# Substitutions in a nanobody designed against sulredoxin

The target is sulredoxin from Methanomassiliicoccales.

Target sequence: MVKTVVCLTSEVLPGSMRSVEVIGRSVLVVNVEGTFYAIDGICSHGLADLSRGKLEGHILQCPRHEARFDVRNGKVLSGPVAIEGRAWDLRTYPVFVEKGCLTVDV

Starting nanobody, numbered sequentially: EVQLVESGGGVVQPGGSLRLSCAASGFTISSFNLYWYRQAAGIERELIASITTGGSTYYVDSVKGRFTISRDNSENTMYLQMNSLRAEDTGLYYCTALEDGTTGARLGDPTLYWGQGTLVTVSS

This is the structural model for those sequences.
């Protein structure tokens, strides 16, 4: 696991998100009402860039097939659920805030 | 042309109230997250409140419980109700907007729209 400073907290406003790359992985940092979360940045279903999706509270809608995810825990909330099993939940990553910097532990 | 115009500032006594407005033209606010910033003399602008397209709100601790952000998409306007005003609330208040689904923005990002600000003075 690698702790990396990925951006400033001021760079991800409440209700917005930012795609960052950590050790070759696409990670999405999301600000939900002042609380930061980090999840996989690529949709598990079709390689869509989740930073281009719509964020409503803690619910992220994938731009390609409108799958919805809870960004707080990575879980798939609704379709499309085209493939059986739990392999489609997104991975989450610990996020730390120190002196205005965001650190993600990948 | 896209514009945000703040209004409603003025001089009030400590403990007083003001309601700020942020009127948008050239775009509709319905798909935008909206933000209020405050700038005191000699200090960089600070985010104090926000409201998303879905109505989720955020407040910094110093204004929580005293300030209420709201939006009225039919009037294309956002509001900041400021109650129990204190001397430290004195400053220039700005609104800005960020389109939902846009990668995170910061001060100086060319995709953010800024008004000229409205001055709030809280004096004893």

All structures and effects on binding described here come from computation, not from experiment.

## 1. Mutant T52N

The starting nanobody is the first template, meaning the best design so far. Its CDR2 residue T52 only grazes target G15. T52N is predicted to be deleterious. The mutant cannot be placed reliably on the target, so its contacts are unknown; the compact, branched threonine may fit this position better than an amide.

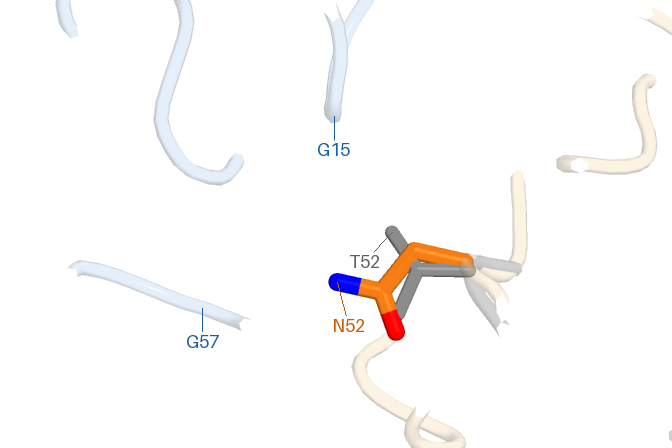
T52N overlaid on the template pose near target G15 and G57, with the old side chain gray, the new one orange and target residues blue. Throughout, dashed lines are the polar contacts of just the one model drawn; the text counts only contacts that most of the models share.

## 2. Mutant Y35H

In CDR1, Y35 rests against target L13 and P14 and hydrogen-bonds to the P14 backbone. Substitution by histidine is predicted to be deleterious, and no dependable binding geometry emerges. The smaller, more polar ring probably cannot both cover this nonpolar patch and reach the backbone.

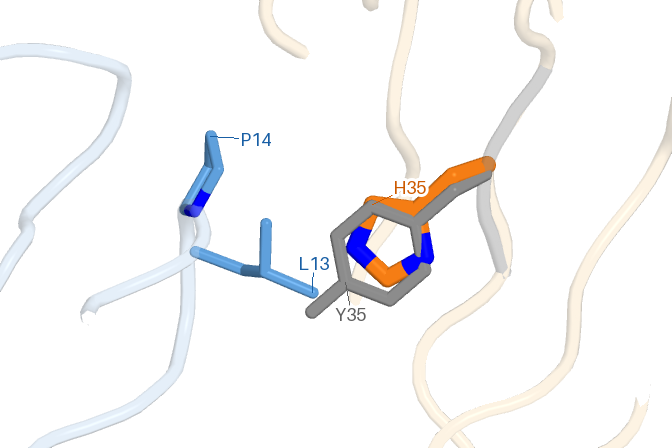
Y35H overlaid on the template pose, beside target L13 and P14.

## 3. Mutant T103I

T103I replaces a CDR3 threonine that lies against target R18. The predicted effect is deleterious. The modelled complex is too uncertain to interpret, but a larger side chain with no hydroxyl may be poorly suited to the polar surroundings of the arginine.

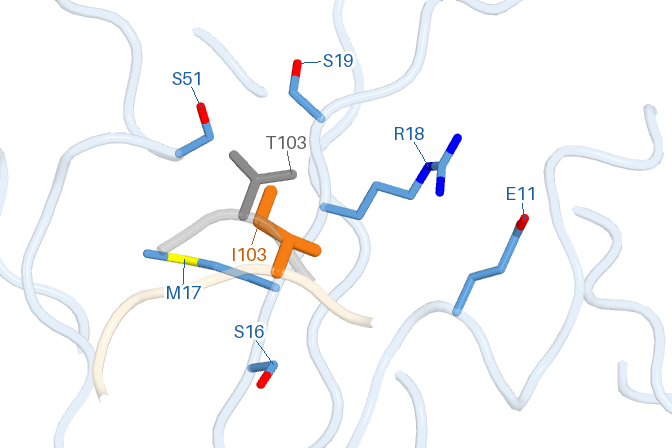
T103I with target E11, S16, M17, R18, S19 and S51.

## 4. Mutant T57G

T57G removes a CDR2 side chain at a position in marginal contact with target E33. It is predicted to be deleterious, and the mutant's placement is unresolved. So faint a contact hardly explains the result; glycine may instead loosen the segment bearing the binder's interface residues S56 and Y58.

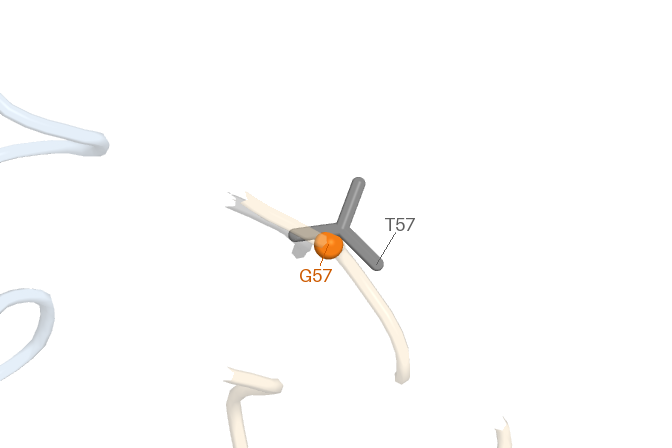
T57G overlaid on the template pose, with no target residue near enough to draw.

## 5. Mutant Y35I

Y35I puts an aliphatic side chain in place of the CDR1 tyrosine that covers target L13 and P14 and bonds to the P14 backbone. Isoleucine is predicted to be deleterious, with no trustworthy model of the complex. Hydrophobicity alone seems insufficient without the reach, flat ring and hydroxyl of tyrosine.

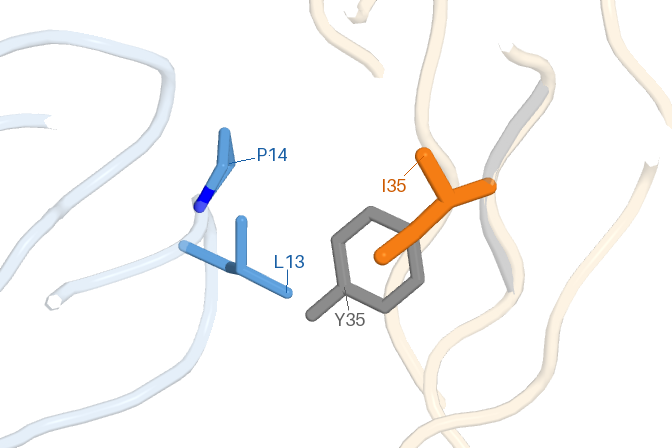
Y35I overlaid on the template pose, next to target L13 and P14.

## 6. Mutant D100Q

D100, in CDR3, makes only glancing contact with target K54 and L55. D100Q is predicted to be strongly beneficial, and this mutant becomes the template. Q100 forms a hydrogen bond to the backbone of target L55. Glutamine is longer than aspartate, is uncharged, and can donate as well as accept hydrogen bonds, which probably lets it engage a backbone group that the carboxylate cannot.

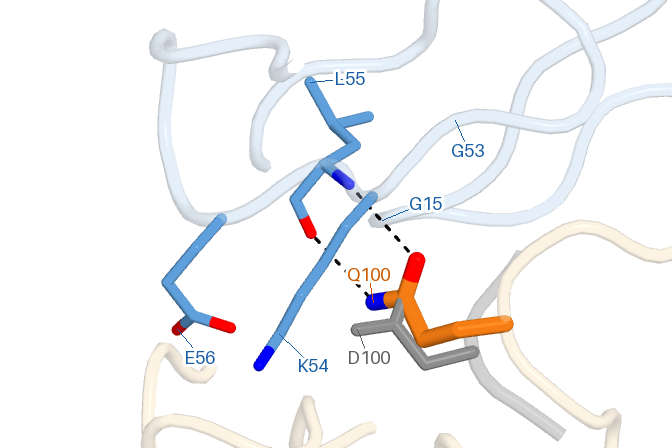
D100Q with target G15, G53, K54, L55 and E56.

## 7. Mutant L107I

L107I shifts the branch point of a CDR3 side chain that has no persistent contact with the target. The substitution is predicted to be neutral and is not kept. I107 is likewise disengaged, which may be why the two isomers perform alike.

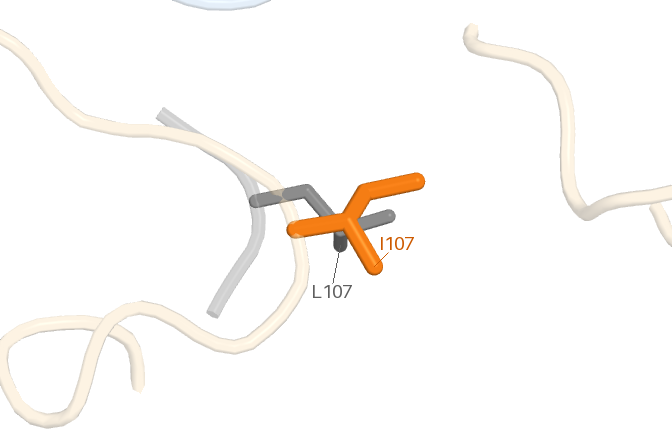
L107I, with no target residue near enough to draw.

## 8. Mutant S56L

Binder S56, in CDR2, hydrogen-bonds to target E33 in the starting design but to target E56 in the current template. Leucine here is predicted to be beneficial, so S56L joins D100Q in the template. Binder L56 lies against target E56. Glutamate has nonpolar methylene groups beneath its charged tip, and covering these may be worth more than an easily solvated serine hydrogen bond.

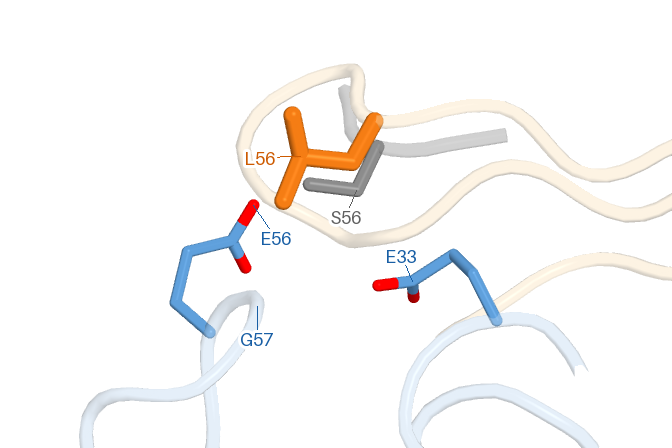
Binder substitution S56L with target E33, E56 and G57.

## 9. Mutant G108S

G108S adds a small polar side chain at a CDR3 position with no lasting target contact. It is predicted to be neutral, and the template keeps glycine. S108 finds no stable partner on the target either, and the loop apparently tolerates the added side chain.

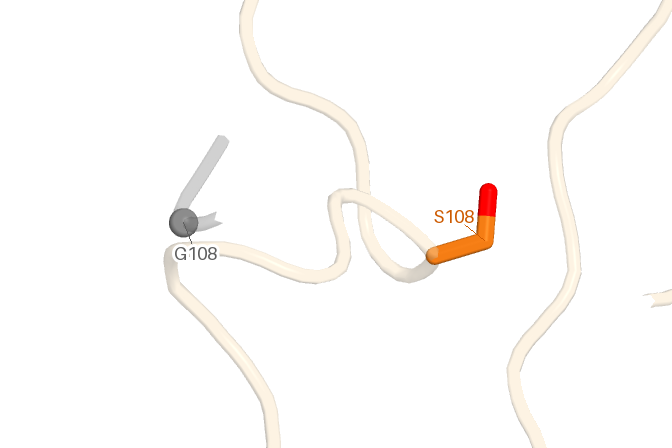
G108S with the template overlaid on the mutant pose and no target residue near enough to draw.

## 10. Mutant L98T

L98, near the start of CDR3, brushes target L13 and S16. L98T is predicted to be deleterious. T98 keeps the same light contacts, and binder Y35 even gains a hydrogen bond to target S16, so the contacts do not account for the loss. Leucine may support the loop through packing within the nanobody.

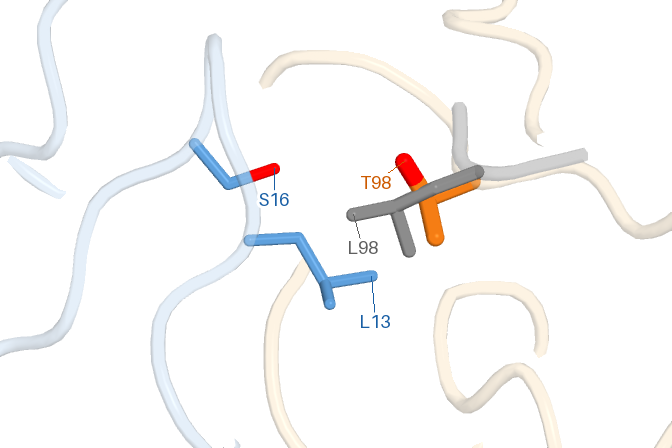
L98T beside target L13 and S16.

## 11. Mutant L56S/E99R/Q100S

L56S restores serine where CDR2 leans on target E56. In CDR3, E99R reverses the charge of a residue without stable target contact, and Q100S shortens the side chain bonded to the target L55 backbone. Together they are predicted to be deleterious.

Binder S56 hydrogen-bonds to target E33, R99 gains no steady partner, and S100 merely skims target L55. Losing the interactions of L56 and Q100 is a plausible cause, although the substitutions cannot be weighed separately.

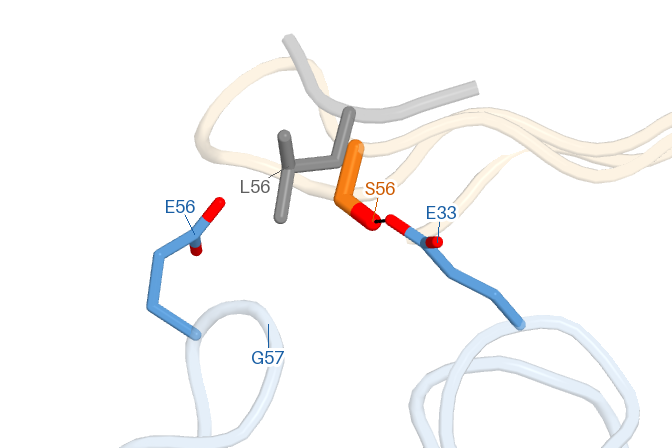
Binder substitution L56S with target E33, E56 and G57.

## 12. Mutant Y35V

In the current template, CDR1 residue Y35 still covers target L13 and P14 and bonds to the P14 backbone. Y35V is predicted to be strongly deleterious, leaving no credible bound arrangement. Like histidine and isoleucine, valine is shorter than tyrosine and lacks its hydroxyl, suggesting that this site needs ring packing and a far-reaching hydrogen bond together.

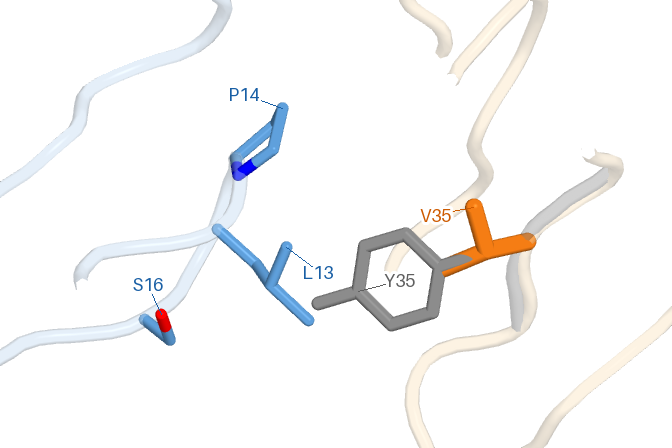
Y35V overlaid on the template pose, with target L13, P14 and S16.

## 13. Mutant T102H/T103S/T111G

T102H, T103S and T111G all fall in CDR3. In the template, T103 lightly touches target S51, while T102 and T111 have no consistent target contact. The combination is predicted to be beneficial, and all three substitutions enter the template.

S103 hydrogen-bonds to the backbone of target M17 and sits against target R18. H102 grazes target M17 and S51, G111 remains disengaged, and binder A105 newly meets target E11. A small hydroxyl-bearing residue at 103 may let the loop settle closer, which would also fit the T103I result, but no mutant isolates any of these three substitutions.

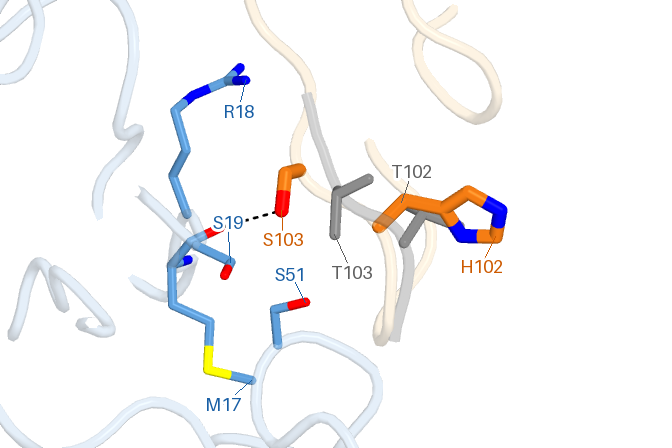
T103S and T102H with target M17, R18, S19 and S51.

## 14. Mutant G101D

G101, in CDR3, is in faint contact with target S51, R52 and G53. Introducing aspartate is predicted to be strongly deleterious. D101 still brushes R52 and G53, but packing is lost elsewhere: binder Y35 with target P14, binder S103 with target R18, and binder A105 with target E11. Although target R52 offers an opposite charge, no salt bridge forms. Glycine probably permits a close approach or a backbone conformation on which the wider interface depends.

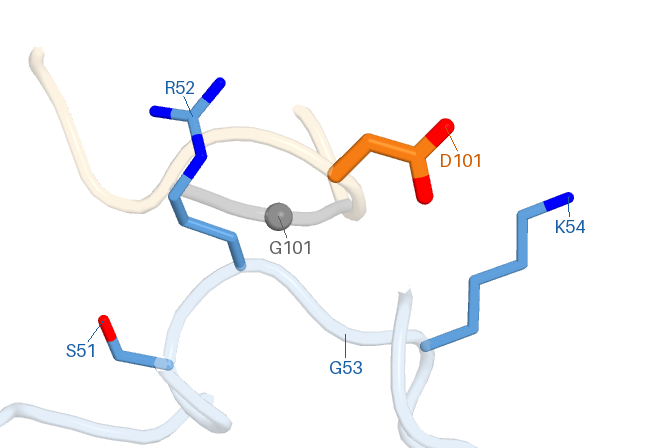
G101D with target S51, R52, G53 and K54.

## 15. Mutant N33Y/G54R/Q100M

N33Y replaces the CDR1 residue that hydrogen-bonds to the target G15 backbone, G54R the CDR2 residue whose backbone bonds to target E56, and Q100M the CDR3 residue bonded to the target L55 backbone. The predicted result is strongly deleterious.

No reliable complex is obtained, and the loss cannot be assigned to one substitution. Methionine lacks the hydrogen-bonding amide of glutamine, while tyrosine and arginine may crowd sites that suit smaller residues.

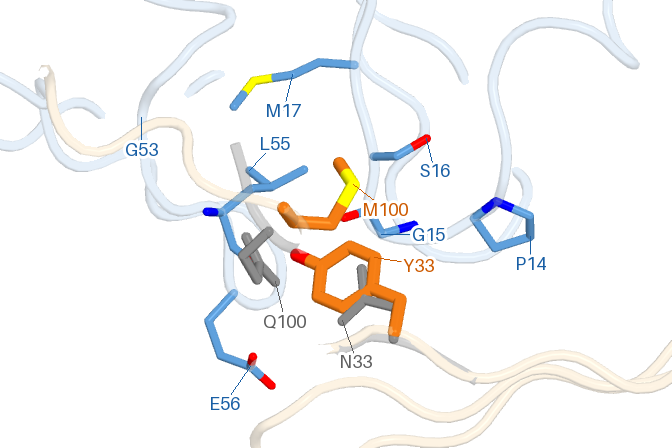
Q100M and N33Y overlaid on the template pose, with target residues including P14, G15, L55 and E56.

## 16. Mutant T52K

In the current template, CDR2 residue T52 hydrogen-bonds to target E56. T52K is predicted to be strongly deleterious, and the mutant has no well-defined position on the target. Lysine complements glutamate in charge but is probably too long for this site. Together with T52N, this suggests that the compact shape of threonine matters.

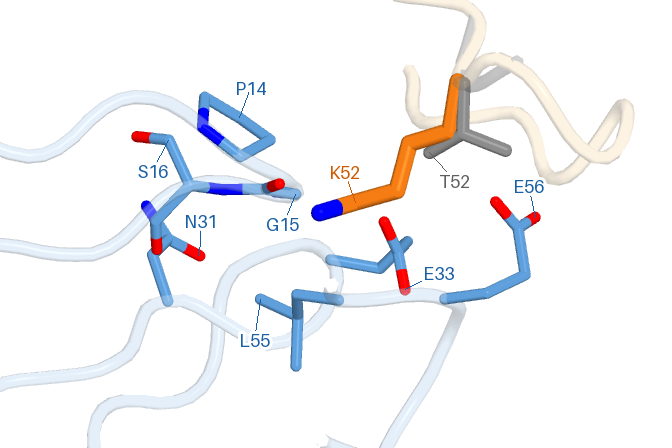
T52K overlaid on the template pose, with target residues including P14, G15, E33 and E56.

## Final design and what the target favors

The best design is mutant 13, which carries S56L, D100Q, T102H, T103S and T111G. Its predicted binding is far better than that of the starting nanobody, and its interface is modelled with moderate confidence.

Final sequence: EVQLVESGGGVVQPGGSLRLSCAASGFTISSFNLYWYRQAAGIERELIASITTGGLTYYVDSVKGRFTISRDNSENTMYLQMNSLRAEDTGLYYCTALEQGHSGARLGDPGLYWGQGTLVTVSS

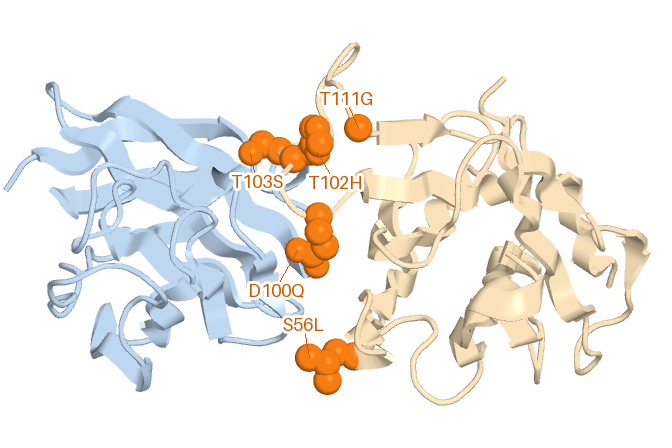
The final complex, with the target pale blue, the binder pale orange and side chains that differ from the start as orange spheres.

The predictions favor a binder that surrounds target P14, using Y35, framework L47, S50 and Y58. Tyrosine is preferred at 35 over every replacement tried. Target backbone groups call for polar side chains of suitable length: binder N33 for G15, Q100 for L55 and S103 for M17.

Target E56 is best served by hydrogen bonds from compact CDR2 residues (T52, T53 and the G54 backbone), with leucine alongside at binder position 56. CDR3 meets the charged patch, where binder R106 forms a salt bridge with target E11, despite lying near the like-charged target R18, and binder D109 pairs with R18. These salt bridges are not tested by substitution.

The predictions argue against shortening binder Y35, enlarging T52, placing isoleucine at 103, or trimming T57 and L98 merely because their contacts look minor. They also disfavor replacing a small residue with a charged one just because an opposite charge is nearby, as in G101D and T52K. Conservative substitutions at binder positions 107 and 108 are expected to make little difference.